The target is an AMIN domain protein from Bacteriovoracales, possibly a single domain of the full protein.

Target sequence: MFNSKILVLFLSVLFLQVSNAQDLMSERIRKISDKKRSIYFKGGIFHSTNNVSGAVLKSIRHGYQPANGYERLVFDFDSATTPRVYGYKSEKNKKIFIDFFNTTIGNGIGSFGNSKYVDKVEFYPVGDESLSTEVILKSDYSIDIFYLTNPGRLVIDIKN

Starting minibinder sequence: MTEIVVKREEGTKFKKSKKGELVPVKVQKPGDDGRLIVVVRGIFITVYPREKEEIDKNTLMDVRIFDKNGDILLETTMTLKELLEIIEEIVNS

Modelled complex:
Amino acid sequence: MFNSKILVLFLSVLFLQVSNAQDLMSERIRKISDKKRSIYFKGGIFHSTNNVSGAVLKSIRHGYQPANGYERLVFDFDSATTPRVYGYKSEKNKKIFIDFFNTTIGNGIGSFGNSKYVDKVEFYPVGDESLSTEVILKSDYSIDIFYLTNPGRLVIDIKN
Amino acid sequence: MTEIVVKREEGTKFKKSKKGELVPVKVQKPGDDGRLIVVVRGIFITVYPREKEEIDKNTLMDVRIFDKNGDILLETTMTLKELLEIIEEIVNS
């Protein structure tokens, strides 16, 4: 007779071992940082707190707002919230770097007409797990970032 | 016309761990600015060499490392040799 309580306990121990292995690797990597003189990367960093286990980027949109002098770029996802995002602006390279975690790119992402401030958007799917993105700007513009829900959207306002 | 480009990167290499497992190491090199993206065992690494010319094991790299959930594990400068050692440790984890 198979004892289901013993099976559940055994499976629980296996899950704990897997969790402990991942935590140990993360801790080892963090200890390397403690041993080095850190050089912090500054300026224009944004990092969302949400975590989504399977977002798909469905579209990218833009609109220029002449009354306010900014252009709004919107990344639309199929999830209730935006995926985890790490991004930063490079003034030297005139780019916004955006890494979307647990995110794939959907079909049908196409051109979005002439943009006033954006020269090109490049997407770099990395495996089936992450989507690296570069927004190439025509000049070194100011940006403002915010997140919307239902559905998840990353909004970038670009201002001269 | 504003261009949208999707570059489905090639460059998955398989490294054999000490335990014999073939571990995929995904590498993407966006653009000409020298940025490199490495994904291995769900660890996401972004790399900027400080020098674009004559990259060797002593070239300093600006490195960010994230866990599979996108939490930052490390933000520092290290040599290419040190970065490769970290990747090797991840492969062998």

Every structure and effect described here is a computed prediction, and none has been confirmed by experiment.

The first variant swaps G to Q at position 11 of the binder. The model suggests that this leaves affinity higher than before, and the variant becomes the incumbent, the design on which further swaps are made. Neither residue touches the target steadily, and the only new contact is between binder M1 and target S111. Replacing a flexible glycine may steady this binder strand, but the contacts do not establish that.

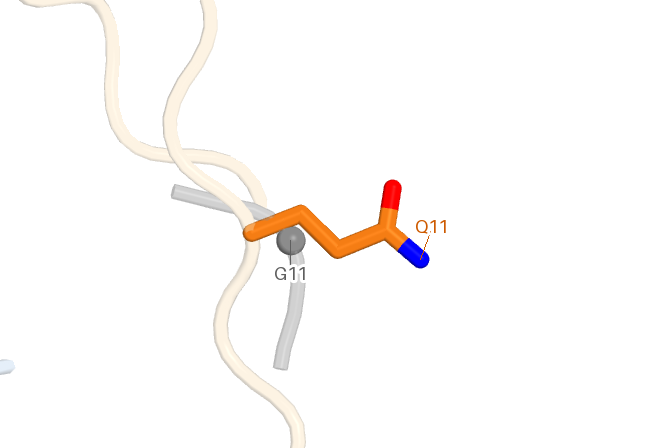
G to Q at position 11, with no target residue near enough to draw; close-ups show the old side chain in gray, the new in orange and target residues in blue. Only one of the repeated predictions is pictured each time, with dashes for its possible hydrogen bonds; the discussion ignores those that don't recur across predictions.

With F to I at position 66 applied, binding is presumably much reduced. Both side chains lie against target Y86 and F101, while binder R64 and I72 lose contact with target Y88 and H47. A flat phenyl ring probably fills the space beside two aromatic residues better than a smaller, branched isoleucine.

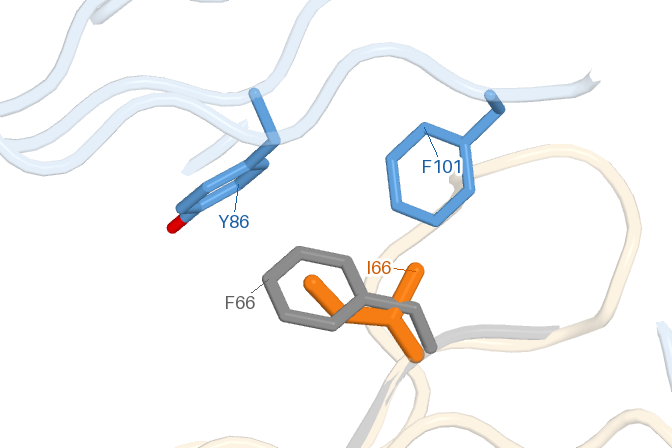
F to I at position 66, with target Y86 and F101.

Judged against the incumbent, E to Q at position 10 confers diminished predicted binding. Glutamine keeps this loop's hydrogen bond to the backbone of target G127, but the binder moves, parting its Q28 from target P125 and its F44 from target V126. The charged carboxylate may be the stronger acceptor for that bond.

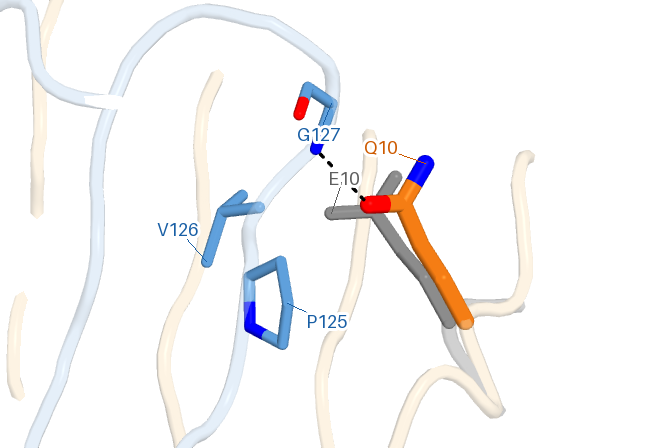
E to Q at position 10, with target P125, V126 and G127.

After a swap of K to T at position 7, the modelled binder engages the target less readily. Either residue pairs its backbone with target F123 and touches target Y124, and the only loss is binder I72 against target H47. Lysine's length or charge may count for something, though the contacts show little difference.

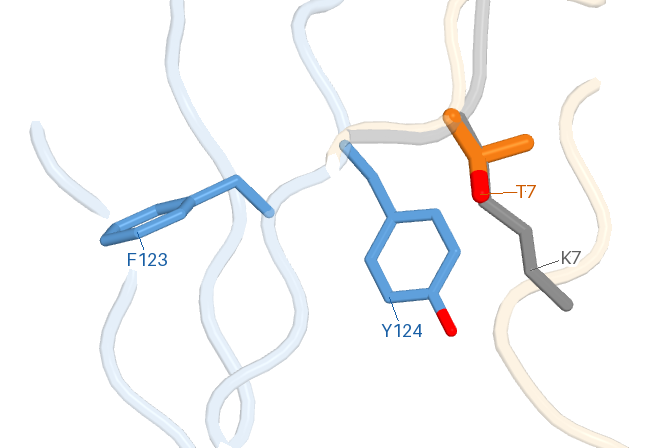
K to T at position 7, with target F123 and Y124.

For the variant with E to W at position 3, predicted affinity holds about steady, and the incumbent stays. Tryptophan keeps the backbone pairing with target V121 but gives up glutamate's packing and salt bridge with target K120. Binder V5 now touches K120 instead, which may offset the loss.

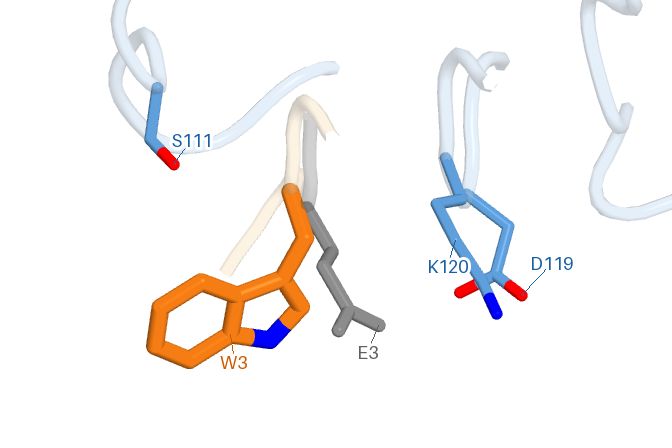
E to W at position 3, with target S111, D119 and K120.

The model suggests that D to E at position 33 leaves affinity roughly where it was, so the swap is not kept. In this loop, aspartate forms a salt bridge with target K95 but also sits near the like charge of target E134. The longer glutamate only grazes target N93 and K95, so an attraction and a repulsion may be disappearing together.

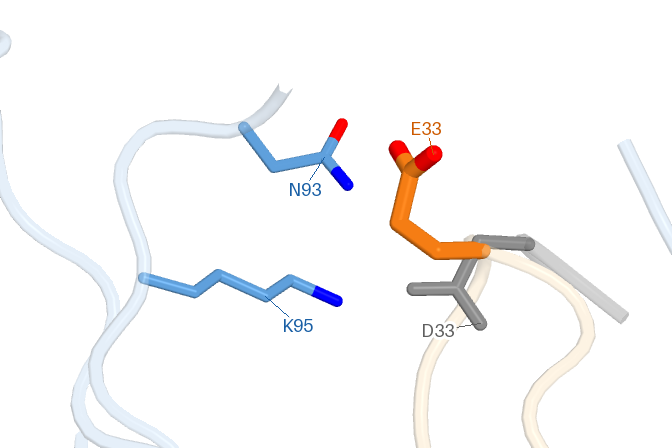
D to E at position 33, with target N93 and K95.

With P to Y at position 30 applied, binding is expected to weaken. The loop proline rests against target Y124, whereas tyrosine reaches to target F97, S132 and E134. Binder R35 loses its hydrogen bond to S132, and binder Q28 its bond to the backbone of target P125. The new contacts apparently do not repay the disturbance.

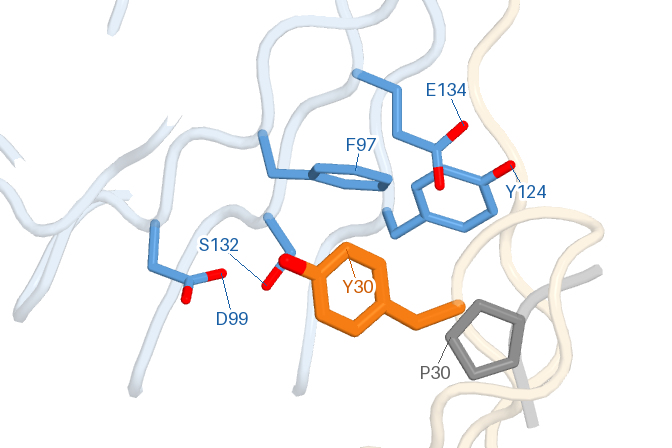
P to Y at position 30, with target F97, D99, Y124, S132 and E134.

Relative to the incumbent, D to Y at position 33 lowers computed binding. Tyrosine trades the salt bridge to target K95 for contact with target N93, and the binder resettles. Since glutamate gives up that bridge without apparent cost, the ring's bulk or the missing negative charge is the likelier cause.

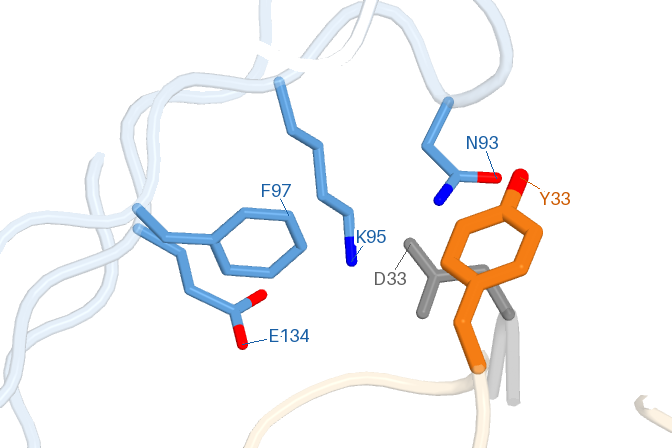
D to Y at position 33, with target N93, K95, F97 and E134.

Carrying T to N at position 2, the binder is predicted to bind about as before, and the incumbent is unchanged. Threonine nestles against target F112 and V118 and hydrogen bonds to the backbone of G113, S115 and V118. Asparagine keeps only the S115 bond and lies along target G113 to S115 as the binder shifts. This end of the chain seems to accept more than one polar arrangement.

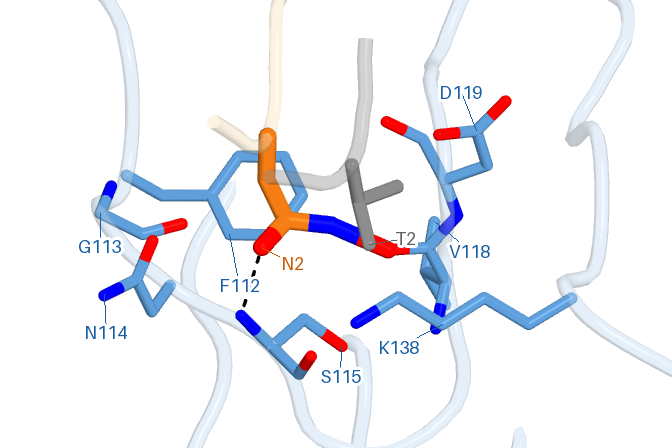
T to N at position 2, with target residues including F112, G113, N114, S115 and V118.

For the variant with E to Y at position 75, predicted affinity improves greatly, and this becomes the incumbent. Glutamate hydrogen bonds to target Y86, while tyrosine leans on target I45, a nonpolar side chain that suits an aromatic ring. The binder also repositions, bringing its Y48 against target Y86 and Y88 and its V5 against target E122. The gain may come from this wider reseating as well as from the ring itself.

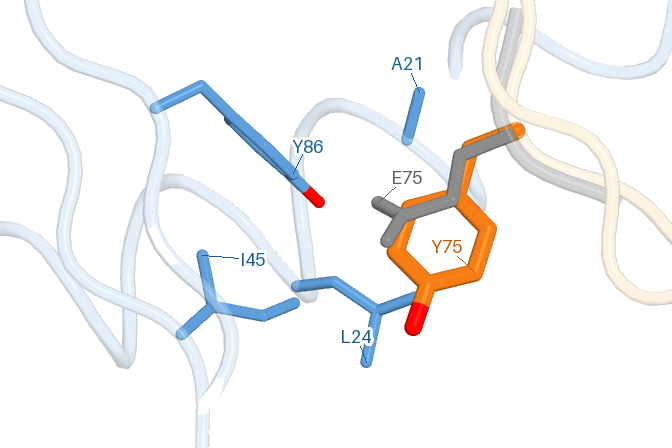
E to Y at position 75, with target A21, L24, I45 and Y86.

The model suggests that F to R at position 44 leaves affinity far lower than before. Phenylalanine sits on a binder strand against target D99, F101 and V126. With arginine, no reliable arrangement of the complex emerges, so there are no new contacts to compare. A charged side chain is probably ill suited to this largely nonpolar spot, even with D99 nearby.

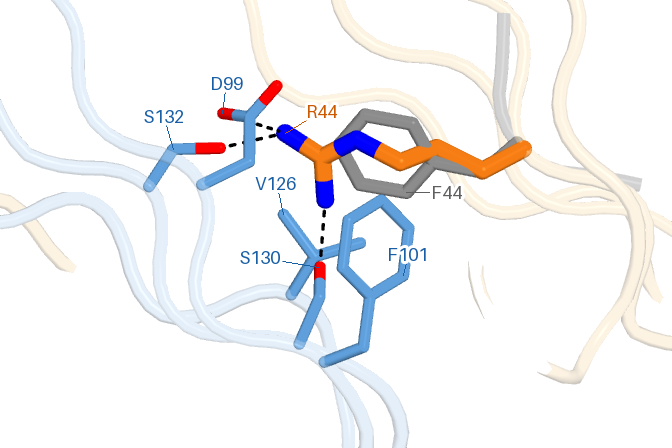
F to R at position 44, with target D99, F101, V126, S130 and S132.

With T to E at position 76 applied, binding is presumably reduced. Neither residue makes lasting contact with the target, yet the binder moves and its E51 loses hydrogen bonds to target Y88 and S90. The effect looks indirect, perhaps because threonine favors the strand shape next to binder Y75.

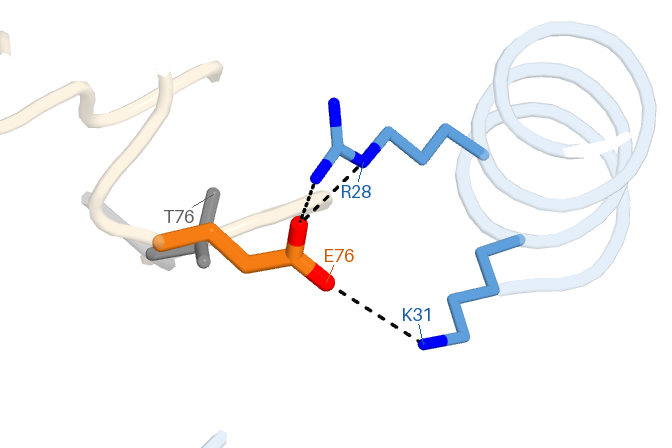
T to E at position 76, with target R28 and K31.

Judged against the incumbent, P to A at position 30 confers weaker predicted binding. Alanine still touches target Y124, but the binder slips and, as with tyrosine here, its Q28 lets go of the target P125 backbone. With both a larger and a smaller residue scoring worse, proline's rigid backbone may be what matters.

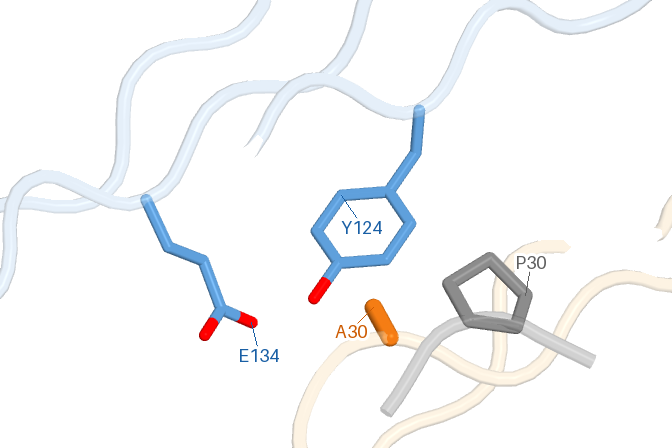
P to A at position 30, with target Y124 and E134.

After L to I at position 73, the modelled binder takes hold less readily. Leucine has no stable target contact in the incumbent, whereas isoleucine meets target S26, I29 and R30, with a backbone hydrogen bond to R30. Binder V5 loses touch with target E122, but the contacts do not really explain the decline. More contacts need not mean a better design.

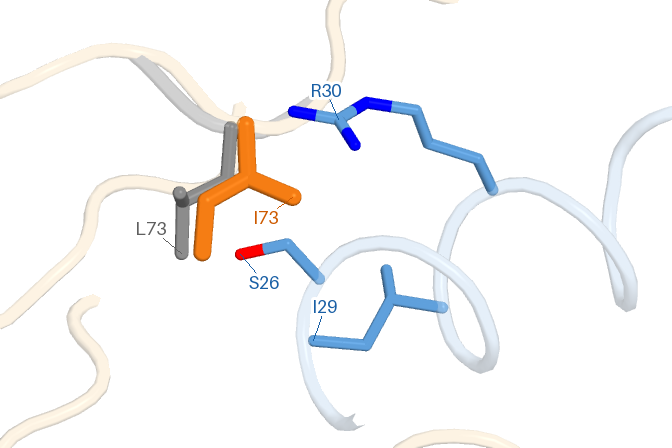
L to I at position 73, with target S26, I29 and R30.

For the variant with V to S at position 5, computed affinity is essentially unchanged, and the swap is not carried forward. Serine keeps the backbone hydrogen bonds to target V121 and F123, while valine's contact with target E122 and the salt bridge from binder E3 to target K120 both vanish. This strand position appears to contribute mainly through its backbone.

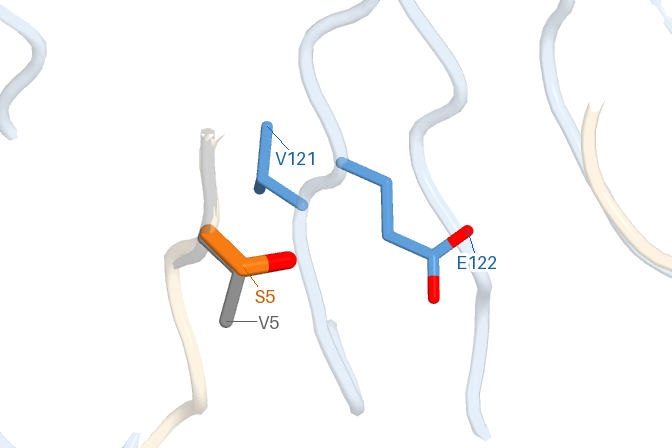
V to S at position 5, with target V121 and E122.

The model suggests that E to Y at position 3 leaves affinity much lower. Tyrosine pairs its backbone with target D119 as well as V121, but no longer engages K120. The binder shifts, separating its P30 from target Y124 and its R35 from target E134. Because the K120 bridge is lost harmlessly in other variants, this broader displacement is the more plausible cause.

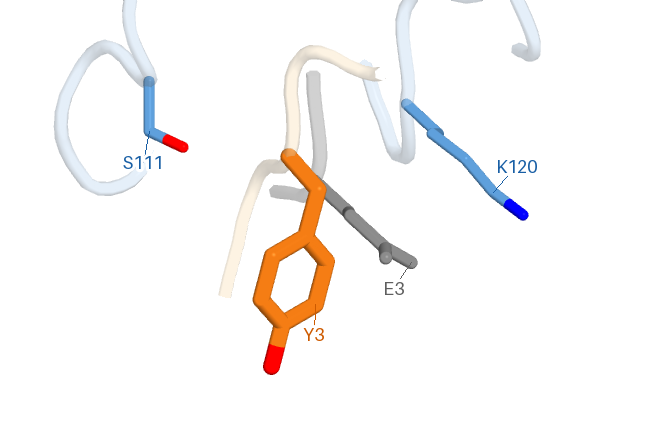
E to Y at position 3, with target S111 and K120.

With K to F at position 7 applied, binding is expected to fall sharply. In this incumbent, lysine forms a salt bridge with target E122 alongside its contacts with F123 and Y124. Phenylalanine touches all three but cannot pair with the charge, and the binder moves, its R8 leaving target P125. Together with the threonine result, this suggests a preference for a long, positive side chain.

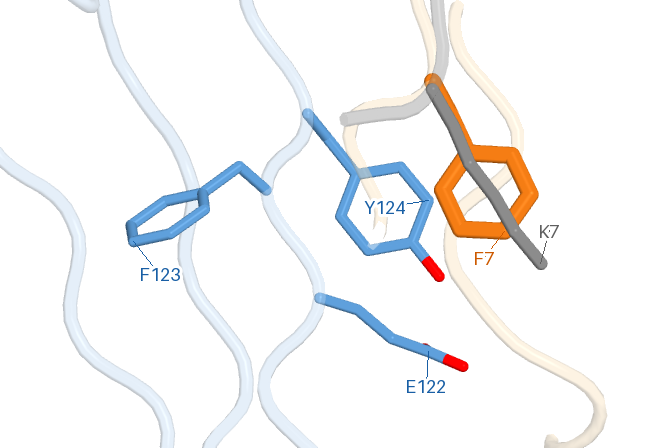
K to F at position 7, with target E122, F123 and Y124.

Compared with the incumbent, E to I at position 3 greatly diminishes predicted binding. Isoleucine keeps the backbone pairing with target V121 and touches K120 without a salt bridge. The binder again moves, taking its Y48 off target Y86 and its P49 off target N93. Glutamate may help hold the overall placement, though the tolerated tryptophan, tested on an earlier incumbent, leaves the reason uncertain.

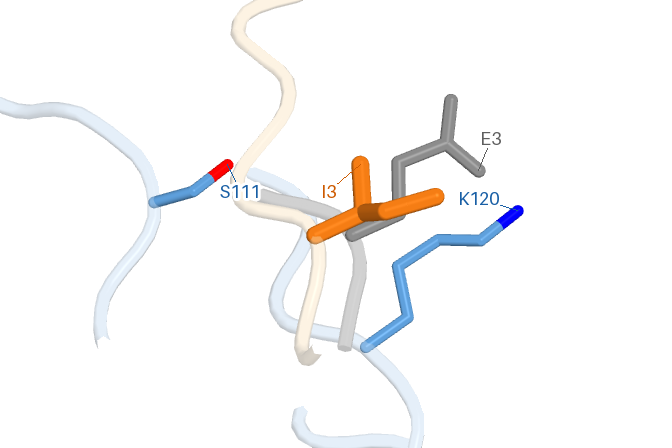
E to I at position 3, with target S111 and K120.

The best design overall carries G to Q at position 11 and E to Y at position 75. It has a confidently modelled interface and is predicted to bind far better than the starting design.

Final sequence: MTEIVVKREEQTKFKKSKKGELVPVKVQKPGDDGRLIVVVRGIFITVYPREKEEIDKNTLMDVRIFDKNGDILLYTTMTLKELLEIIEEIVNS

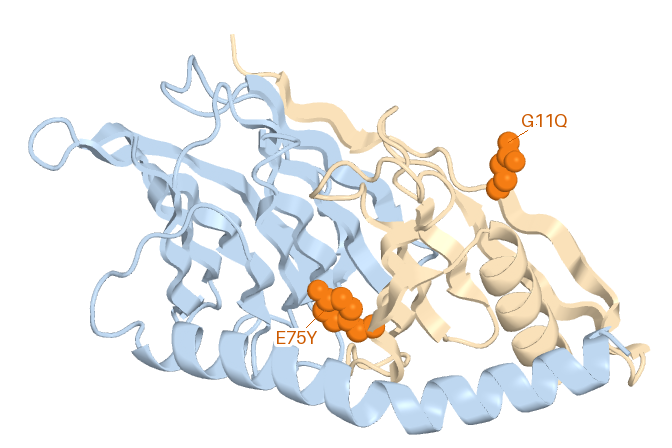
The final complex, with the target in pale blue, the binder in pale orange and the side chains that differ from the start as orange spheres.

The predictions favor a binder that pairs a strand, through positions 3, 5 and 7, with the backbone of target V121 and F123. Along that strand they favor E3 beside target K120 and K7 beside target E122 and Y124, while position 5 tolerates serine and position 2 asparagine. Nearby, they prefer the charged E10 at the backbone of target G127 and the rigid P30 against target Y124.

Across the target's sheet, they favor aromatic side chains on the binder: F44 against target F101 and V126, F66 against target Y86 and F101, and Y75 against target I45. Binder Y48 and the salt bridges from binder R35 to target D99 and E134 also contribute contacts, though neither position is varied. Position 33 accepts either acidic residue. Away from direct contact, glutamine is preferred to glycine at 11, and L73 and T76 are best left in place.

The predictions weigh most heavily against arginine at 44, isoleucine at 66, phenylalanine at 7, and tyrosine or isoleucine at 3. They also discourage replacing P30, neutralizing E10, shortening K7 to threonine or putting tyrosine at 33.